# Thioredoxin-like target and nanobody: the interface, mutant by mutant

The target is a thioredoxin-like fold domain-containing protein from Acidobacteriota; the sequence may be one domain of it.

Target sequence: MAVSVIEILGSGCPHCYETFRVVRHVVDEAKLACRLDKVESLERMADLGVVSTPAIAFDGKVVFSGRIPKSEEVRRLLGLV

The binder is a nanobody, numbered sequentially along the chain shown, not by an antibody scheme.

Starting binder sequence: QVQLVESGGGLVQAGGSLRLSCAASRSIFGKYVLGWYRQAPGKQRELVADISTKGNPYYADSVKGRFTIARDNAKNTAYLQMNSLKPEDTAVYYCNADDLDDPDNELWGQGTQVTVSS

Here is the predicted structure of the unmutated complex.
Amino acid sequence: MAVSVIEILGSGCPHCYETFRVVRHVVDEAKLACRLDKVESLERMADLGVVSTPAIAFDGKVVFSGRIPKSEEVRRLLGLV
Amino acid sequence: QVQLVESGGGLVQAGGSLRLSCAASRSIFGKYVLGWYRQAPGKQRELVADISTKGNPYYADSVKGRFTIARDNAKNTAYLQMNSLKPEDTAVYYCNADDLDDPDNELWGQGTQVTVSS
């Protein structure tokens, strides 16, 4: 099932900005039709159970957290490899 | 080992133009996303523009339509053409090269001052 919304969760730290950059480039190169949101809301992070940032959520489900992903890891998470 | 060197900064009147250049000491640009960040006094460093290894540009909303990023991999150089400059564009501009397959391998220039007077 295709991902509709990707959320990059974090408080605006350098690792969170870099994670957003990595994911954006993968999405753009693959021409995926999904919305990419950068989320700094502590309330949203608590709702999703985020305990470690940066975090990546697909359609409200956290799939990666705690460090900056490599672009190949993002491709794998999205089913592109 | 690899160094990024910015040039082209300076003082310019509002409405004017500047072109920033970022040269790498080695041929690395085919592997790296190239970008420009800026930091004004008392503010956080913010992404201005970047350009993918395949030449796909991205721009912050505040500069869309005024700034153009380009890369010349043969010359190991990235460019930022800044038109219709505003006093709000005053900042130190930093060149950045980022290997998205190696999250610890990100390169920064020393920065070049851009000052836009009213």

Every structure and every gain, loss or tie described here is a computed estimate, not a laboratory measurement.

## The site and the starting contacts

The site is mostly one helical face of the target, running from Y17 to D28, with S71 and R75 on another helical stretch and G12, I68, P69 and K70 in loops. Its charges are mixed: target R21, R24 and R75 are basic, while target E18 and D28 are acidic. Target F20, V22 and I68 offer greasy surface.

In the starting model, CDR2 of the binder sets D50 against target R21 and R24 and rests Y58 on R24. CDR3 brings D98 to R21 but also near the acidic E18, L100 to V22 and H25, D101 to S71 and R75, and P103 to K70. Binder V33, in CDR1, packs against H25, and the framework residue Y37 hydrogen-bonds to R21.

## CDR2 against the target helix

By the model's reckoning, the Y58W mutant is a stronger binder than the parent sequence, here the starting design. Y58 lies in CDR2 and packs on target R24; W58 covers both F20 and R24. The larger aromatic surface probably suits this patch. Framework residues E46 and L47 also gain contact with Y17, though V33 loses its packing on H25. W58 is carried forward.

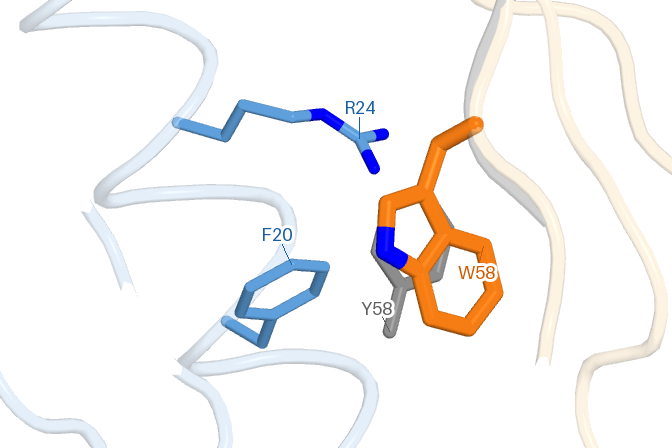
Y58W with the old side chain in gray, the new one in orange and target residues F20 and R24 in blue, the old binder laid onto the new pose. Only one of the repeated predictions is pictured each time, with dashes for its possible hydrogen bonds; only those that persist from model to model count as bonds in the text.

The short version for D50L with D101E: likely much worse binding. In the parent sequence, D50 forms salt bridges with target R21 and R24, while D101 in CDR3 hydrogen-bonds to H25 and S71 and pairs with R75. The mutant has no reliably predicted placement, so its new contacts cannot be read. Leucine cannot replace the charge of D50, which may contribute, but the pair does not show which substitution does the damage. The parent stays.

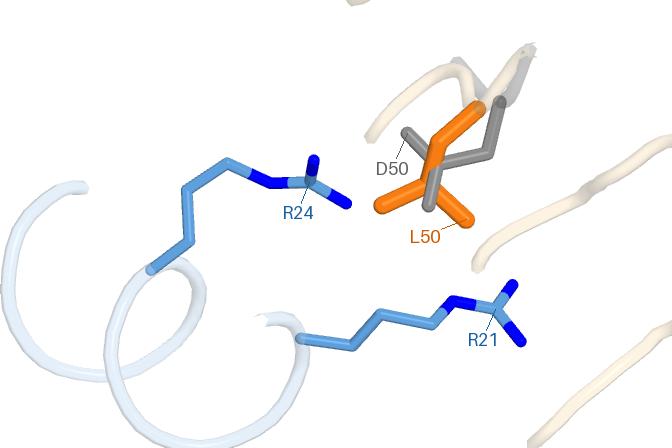
D50L laid onto the earlier design's pose, with target residues R21 and R24.

Within the binder, the combined W58D and D98Y change is predicted to decrease affinity for the target sharply. W58 had packed on F20 and R24; D98, in CDR3, had paired with R21 while sitting near E18. Again the model settles on no dependable pose. Aspartate gives up the broad aromatic surface at position 58, a plausible part of the loss, but the effects of the two substitutions cannot be separated. The parent sequence is kept.

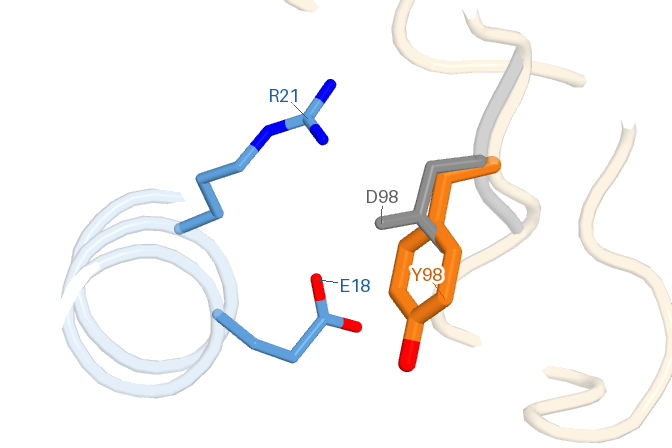
D98Y laid onto the earlier design's pose, with target residues E18 and R21.

For N56S, relative to the parent sequence, predicted binding persists essentially unchanged. This CDR2 position makes no lasting contact with the target as either asparagine or serine. Exchanging one small polar side chain for another therefore has little to disturb. N56 remains.

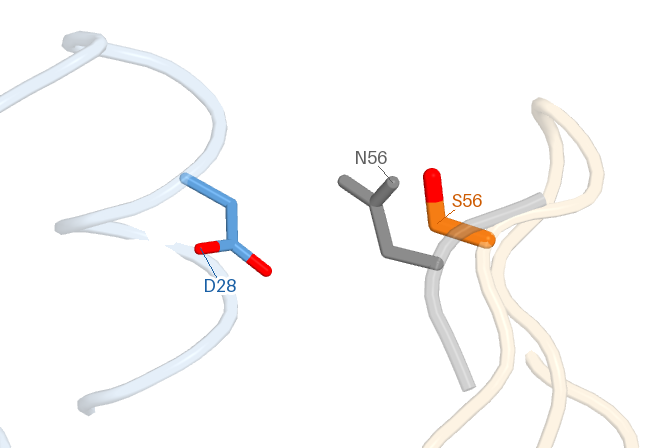
N56S in CDR2, with target residue D28.

By the model's reckoning, the D50S mutant is a far weaker binder than the parent sequence. This substitution stands alone, so the loss belongs to position 50. Aspartate had bridged target R21 and R24; serine is polar but uncharged, and no trustworthy pose emerges. The likely reason is the missing negative charge opposite the arginines. D50 stays.

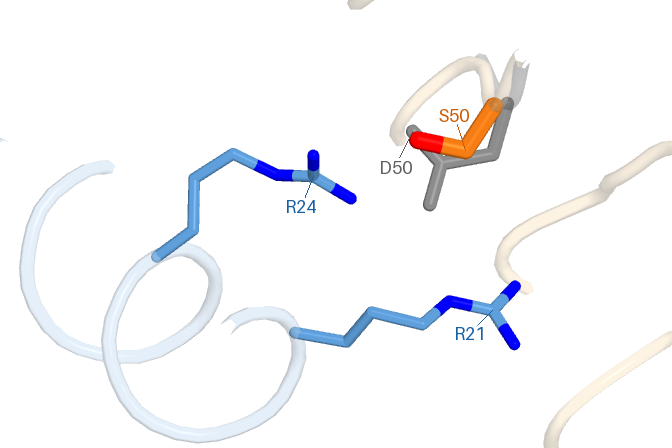
D50S laid onto the earlier design's pose, with target residues R21 and R24.

## The centre of CDR3 and its CDR1 neighbour

The short version for D98L: likely much better binding. The aspartate had a salt bridge with target R21 but also faced the like-charged E18. Leucine gives up the salt bridge and packs on R21 instead. Relief from the repulsion at E18, together with a greasy contact, is a reasonable explanation. Around it, V33 regains H25 and Y37 reaches Y17 and E18, while D101 loses its contacts with H25 and R75. L98 joins the parent sequence.

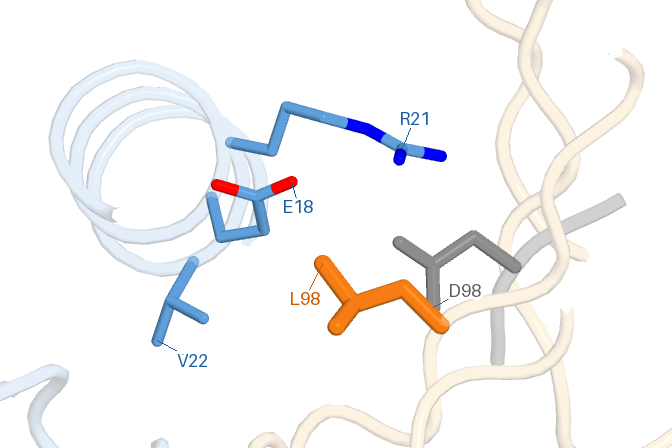
D98L in CDR3, with target residues E18, R21 and V22.

Within the binder, the V33L change is predicted to leave affinity for the target about the same. V33 packs on H25 and its backbone hydrogen-bonds to R21; L33 keeps both contacts and adds packing on R21. Elsewhere the changes run both ways: N56 gains a backbone hydrogen bond to R24, while D50 loses one to H25 and D101 loses one to S71. These shifts may offset one another. The parent keeps V33.

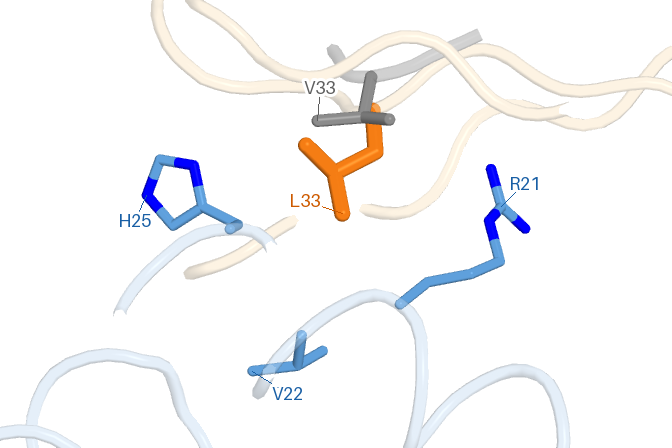
V33L in CDR1, with target residues R21, V22 and H25.

For N56S, now made with L98 in place, predicted binding relative to the parent sequence again holds steady. Neither side chain keeps a lasting target contact, which fits the lack of effect. The parent keeps N56.

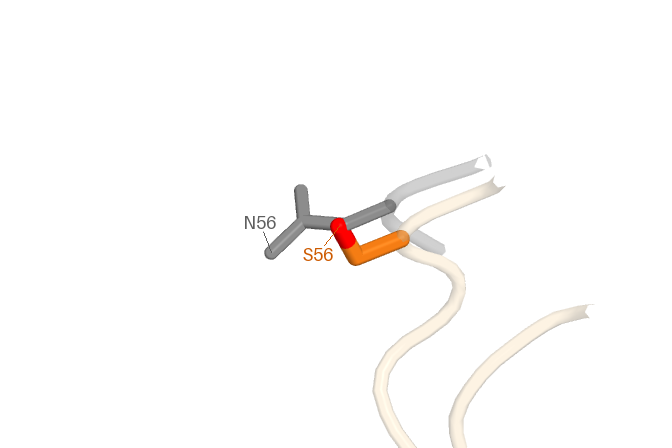
N56S in the newer parent, with no target residue close enough to be drawn.

By the model's reckoning, the mutant combining L98G and L100I is a far weaker binder than the parent sequence. L98 had packed on target R21, and G98 scarcely reaches it. L100 had packed on V22 and H25 and hydrogen-bonded to S71 through its backbone; I100 keeps only H25. Glycine's missing side chain plausibly costs packing, but the share owed to each substitution is unresolved. Both leucines stay.

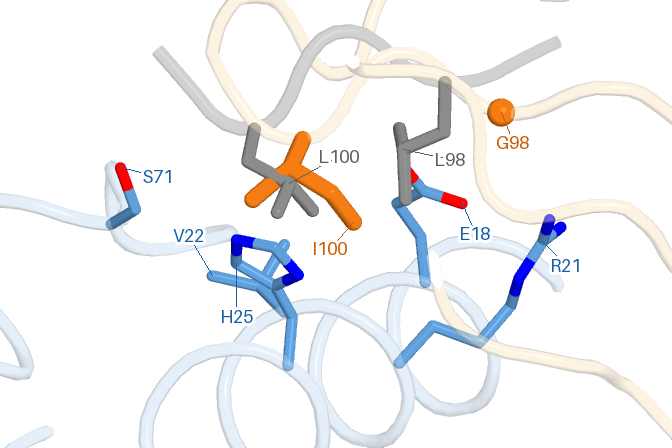
L98G and L100I in CDR3, with target residues E18, R21, V22, H25 and S71.

The short version for P103L: likely worse binding. P103, late in CDR3, packs on target I68 and K70; L103 holds on to I68 alone. Y37 also loses its hydrogen bond to E18. Leucine is greasy too, so the loss probably reflects a poorer fit of its shape rather than a lack of hydrophobic character. P103 remains.

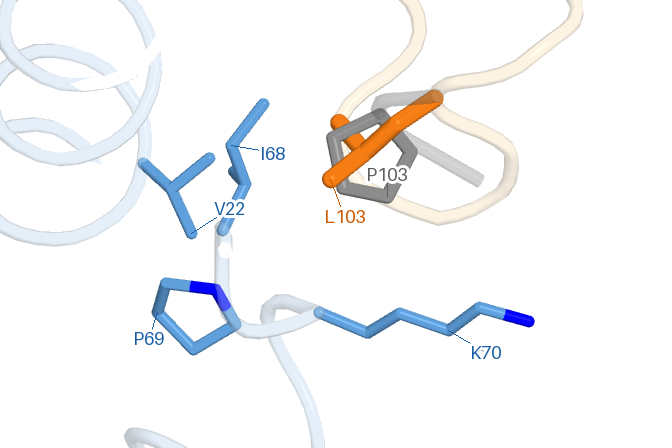
P103L in CDR3, with target residues V22, I68, P69 and K70.

Within the binder, the combined V33L and L100P change is predicted to increase affinity for the target. L33 packs on R21 as well as H25 and keeps its backbone hydrogen bond to R21. P100 gives up V22 but retains H25 and the backbone hydrogen bonds to S71. V33L alone was about neutral in this same parent, so the gain appears to need L100P, although proline was not tested without L33. The contacts do not explain the benefit. L33 and P100 both enter the parent sequence.

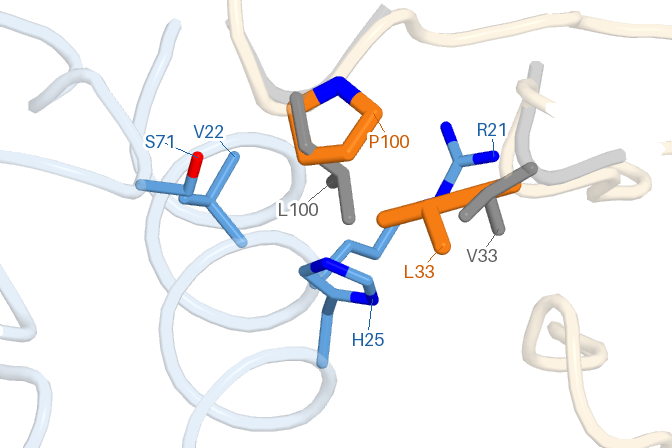
V33L and L100P, with target residues R21, V22, H25 and S71.

## The CDR2 rim and the CDR3 core

For N56S in this updated parent, predicted binding is once more about the same. N56 now has contacts to lose: its backbone hydrogen-bonds to target R24, and its side chain bonds to and packs on D28. S56 keeps the backbone bond and the link to D28, and its side chain adds a hydrogen bond to R24. Serine's retained polarity may be enough here. The parent is unchanged.

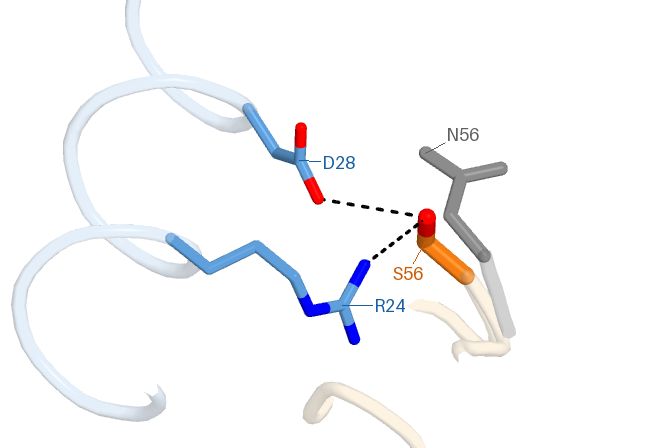
N56S beside target residues R24 and D28.

By the model's reckoning, the L98Q mutant is a weaker binder than the parent sequence. L98 packs on target E18 and R21. Q98 still does, and its side chain adds hydrogen bonds to R21 and to the backbone of E18, while Y37 loses its bond to E18. More polar contacts do not rescue the design; a likely cost is placing a polar group where a greasy one fits. L98 stays.

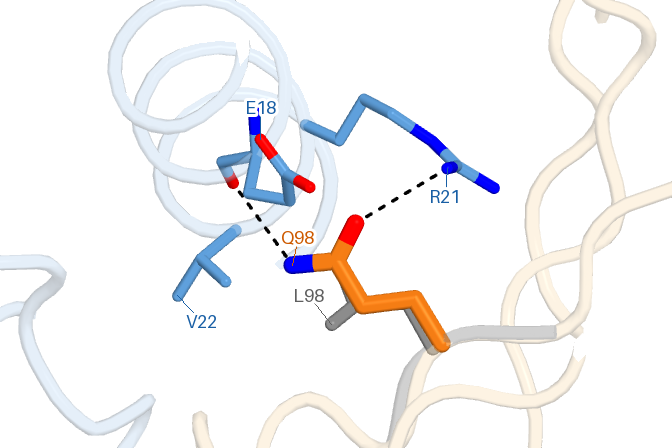
L98Q in CDR3, with target residues E18, R21 and V22.

The short version for K54S: likely no change of note. K54, in CDR2, only grazes target D28, and S54 has no lasting contact. Although lysine's charge is opposite to that of D28, so slight a contact probably contributes little. K54 is kept.

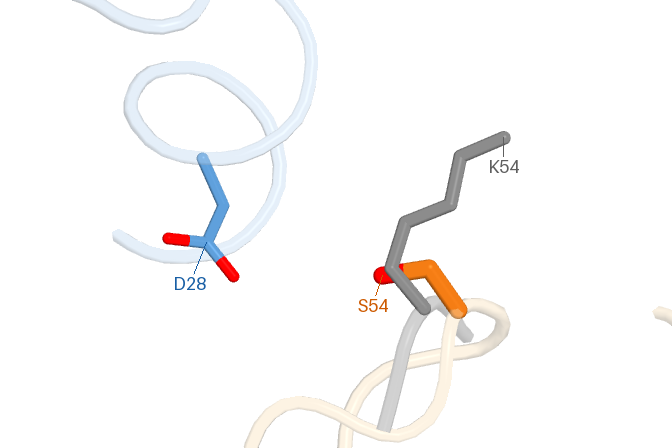
K54S in CDR2, with target residue D28.

Within the binder, the T53A change is predicted to leave affinity for the target about the same. T53 makes only marginal contact with H25, and A53 makes none that lasts. The small side chain seems to have little to lose. The parent keeps T53.

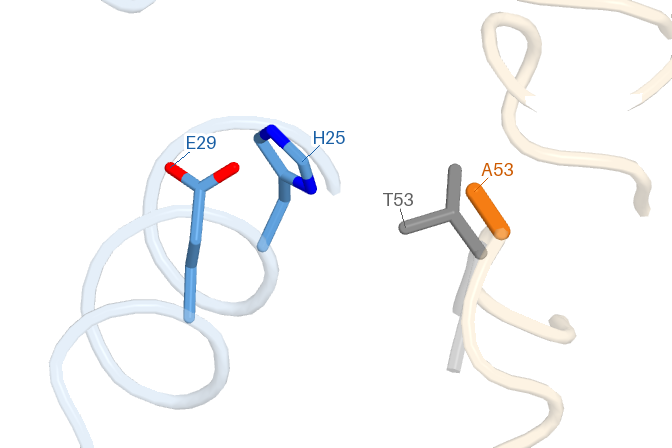
T53A in CDR2, with target residues H25 and E29.

For N56T with L98N, predicted binding deteriorates strongly relative to the parent sequence. T56 preserves every listed contact of N56 with R24 and D28. N98 hydrogen-bonds to E18 and packs on it but loses R21, and Y37 loses its hydrogen bond to R21. The shorter, polar side chain at position 98 is the likelier source of trouble, though the pairing leaves that unproven. N56 and L98 remain.

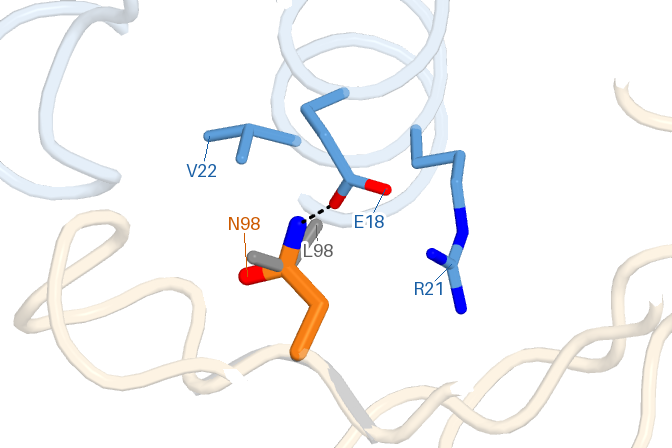
L98N in CDR3, with target residues E18, R21 and V22.

By the model's reckoning, the P57T mutant is about as good a binder as the parent sequence. Proline and threonine alike make only passing contact with target R24. That weak involvement probably explains the tolerance. P57 stays.

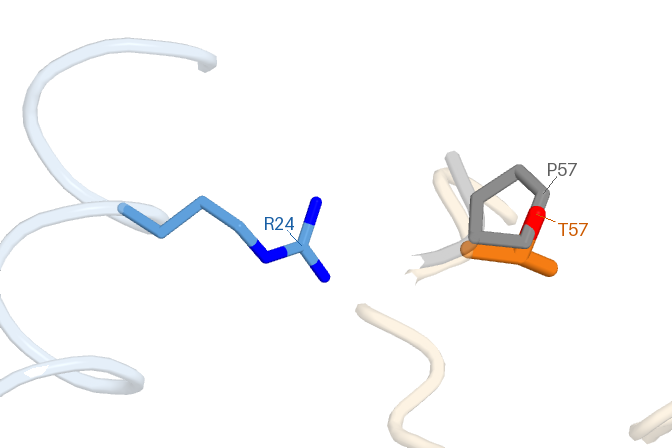
P57T in CDR2, with target residue R24.

The short version for E106I: likely little or no change. E106, near the end of CDR3, packs on target E18 despite their like charges. I106 packs there without the repulsion, yet no clear gain is predicted, and the contacts do not say why. E106 is retained.

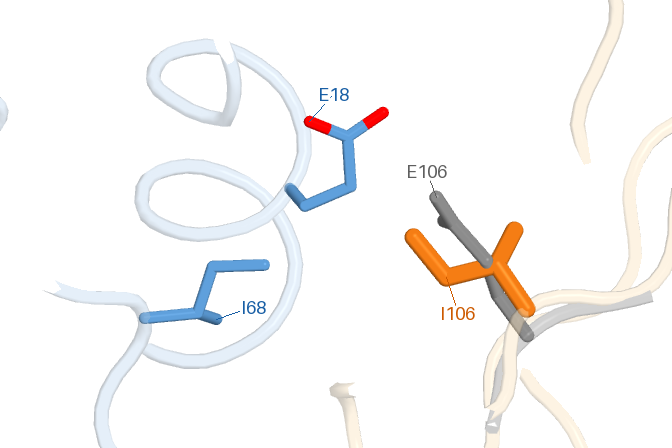
E106I in CDR3, with target residues E18 and I68.

Within the binder, the L98I change is predicted to decrease affinity for the target. Both side chains pack on E18 and R21, so the contacts alone do not account for the loss. Isoleucine is as greasy as leucine but differently branched, and that shape may fit less well. L98 stays.

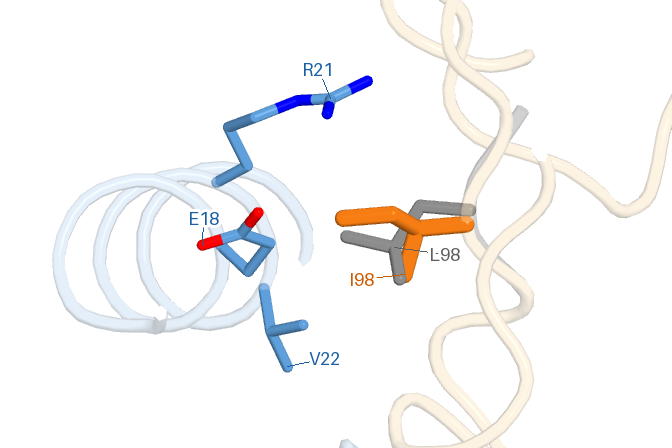
L98I in CDR3, with target residues E18, R21 and V22.

## The best design and what this target wants

The best design carries V33L, Y58W, D98L and L100P, and is predicted to bind far better than the starting design.

Final binder sequence: QVQLVESGGGLVQAGGSLRLSCAASRSIFGKYLLGWYRQAPGKQRELVADISTKGNPWYADSVKGRFTIARDNAKNTAYLQMNSLKPEDTAVYYCNALDPDDPDNELWGQGTQVTVSS

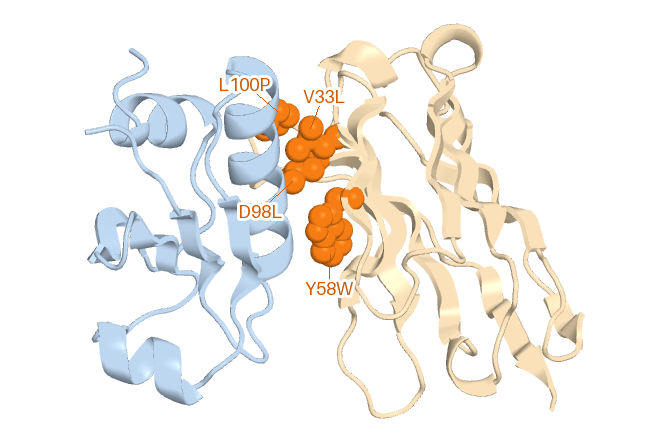
The whole final complex, with the target in pale blue, the binder in pale orange and the side chains that differ from the start as orange spheres.

The predictions favor an acid at binder position 50, facing target R21 and R24: serine alone is enough to cause a large predicted loss. They also favor a broad aromatic at 58 over F20 and R24. Tryptophan improves on tyrosine there; aspartate fails only in company with D98Y, so its own cost is unknown.

Position 98, beside E18 and R21, calls for leucine. Aspartate, glutamine and isoleucine each compare poorly with it in single substitutions, and glycine, asparagine and tyrosine appear only in losing pairs. Greasy character seems to help, but shape matters too, and extra hydrogen bonds are no substitute.

At 103, proline is preferred to leucine against I68 and K70. At 100, proline looks favorable alongside L33, while leucine at 33 is about neutral by itself. D101 touches S71 in the final model, but its importance is untested in isolation.

The CDR2 rim is more forgiving: N56S, K54S, T53A and P57T each change little, as does E106I in CDR3. Those positions leave room for other needs. The things to avoid are removing the acid at 50, putting polar or poorly shaped side chains at 98, and assuming that a longer list of contacts brings stronger predicted binding.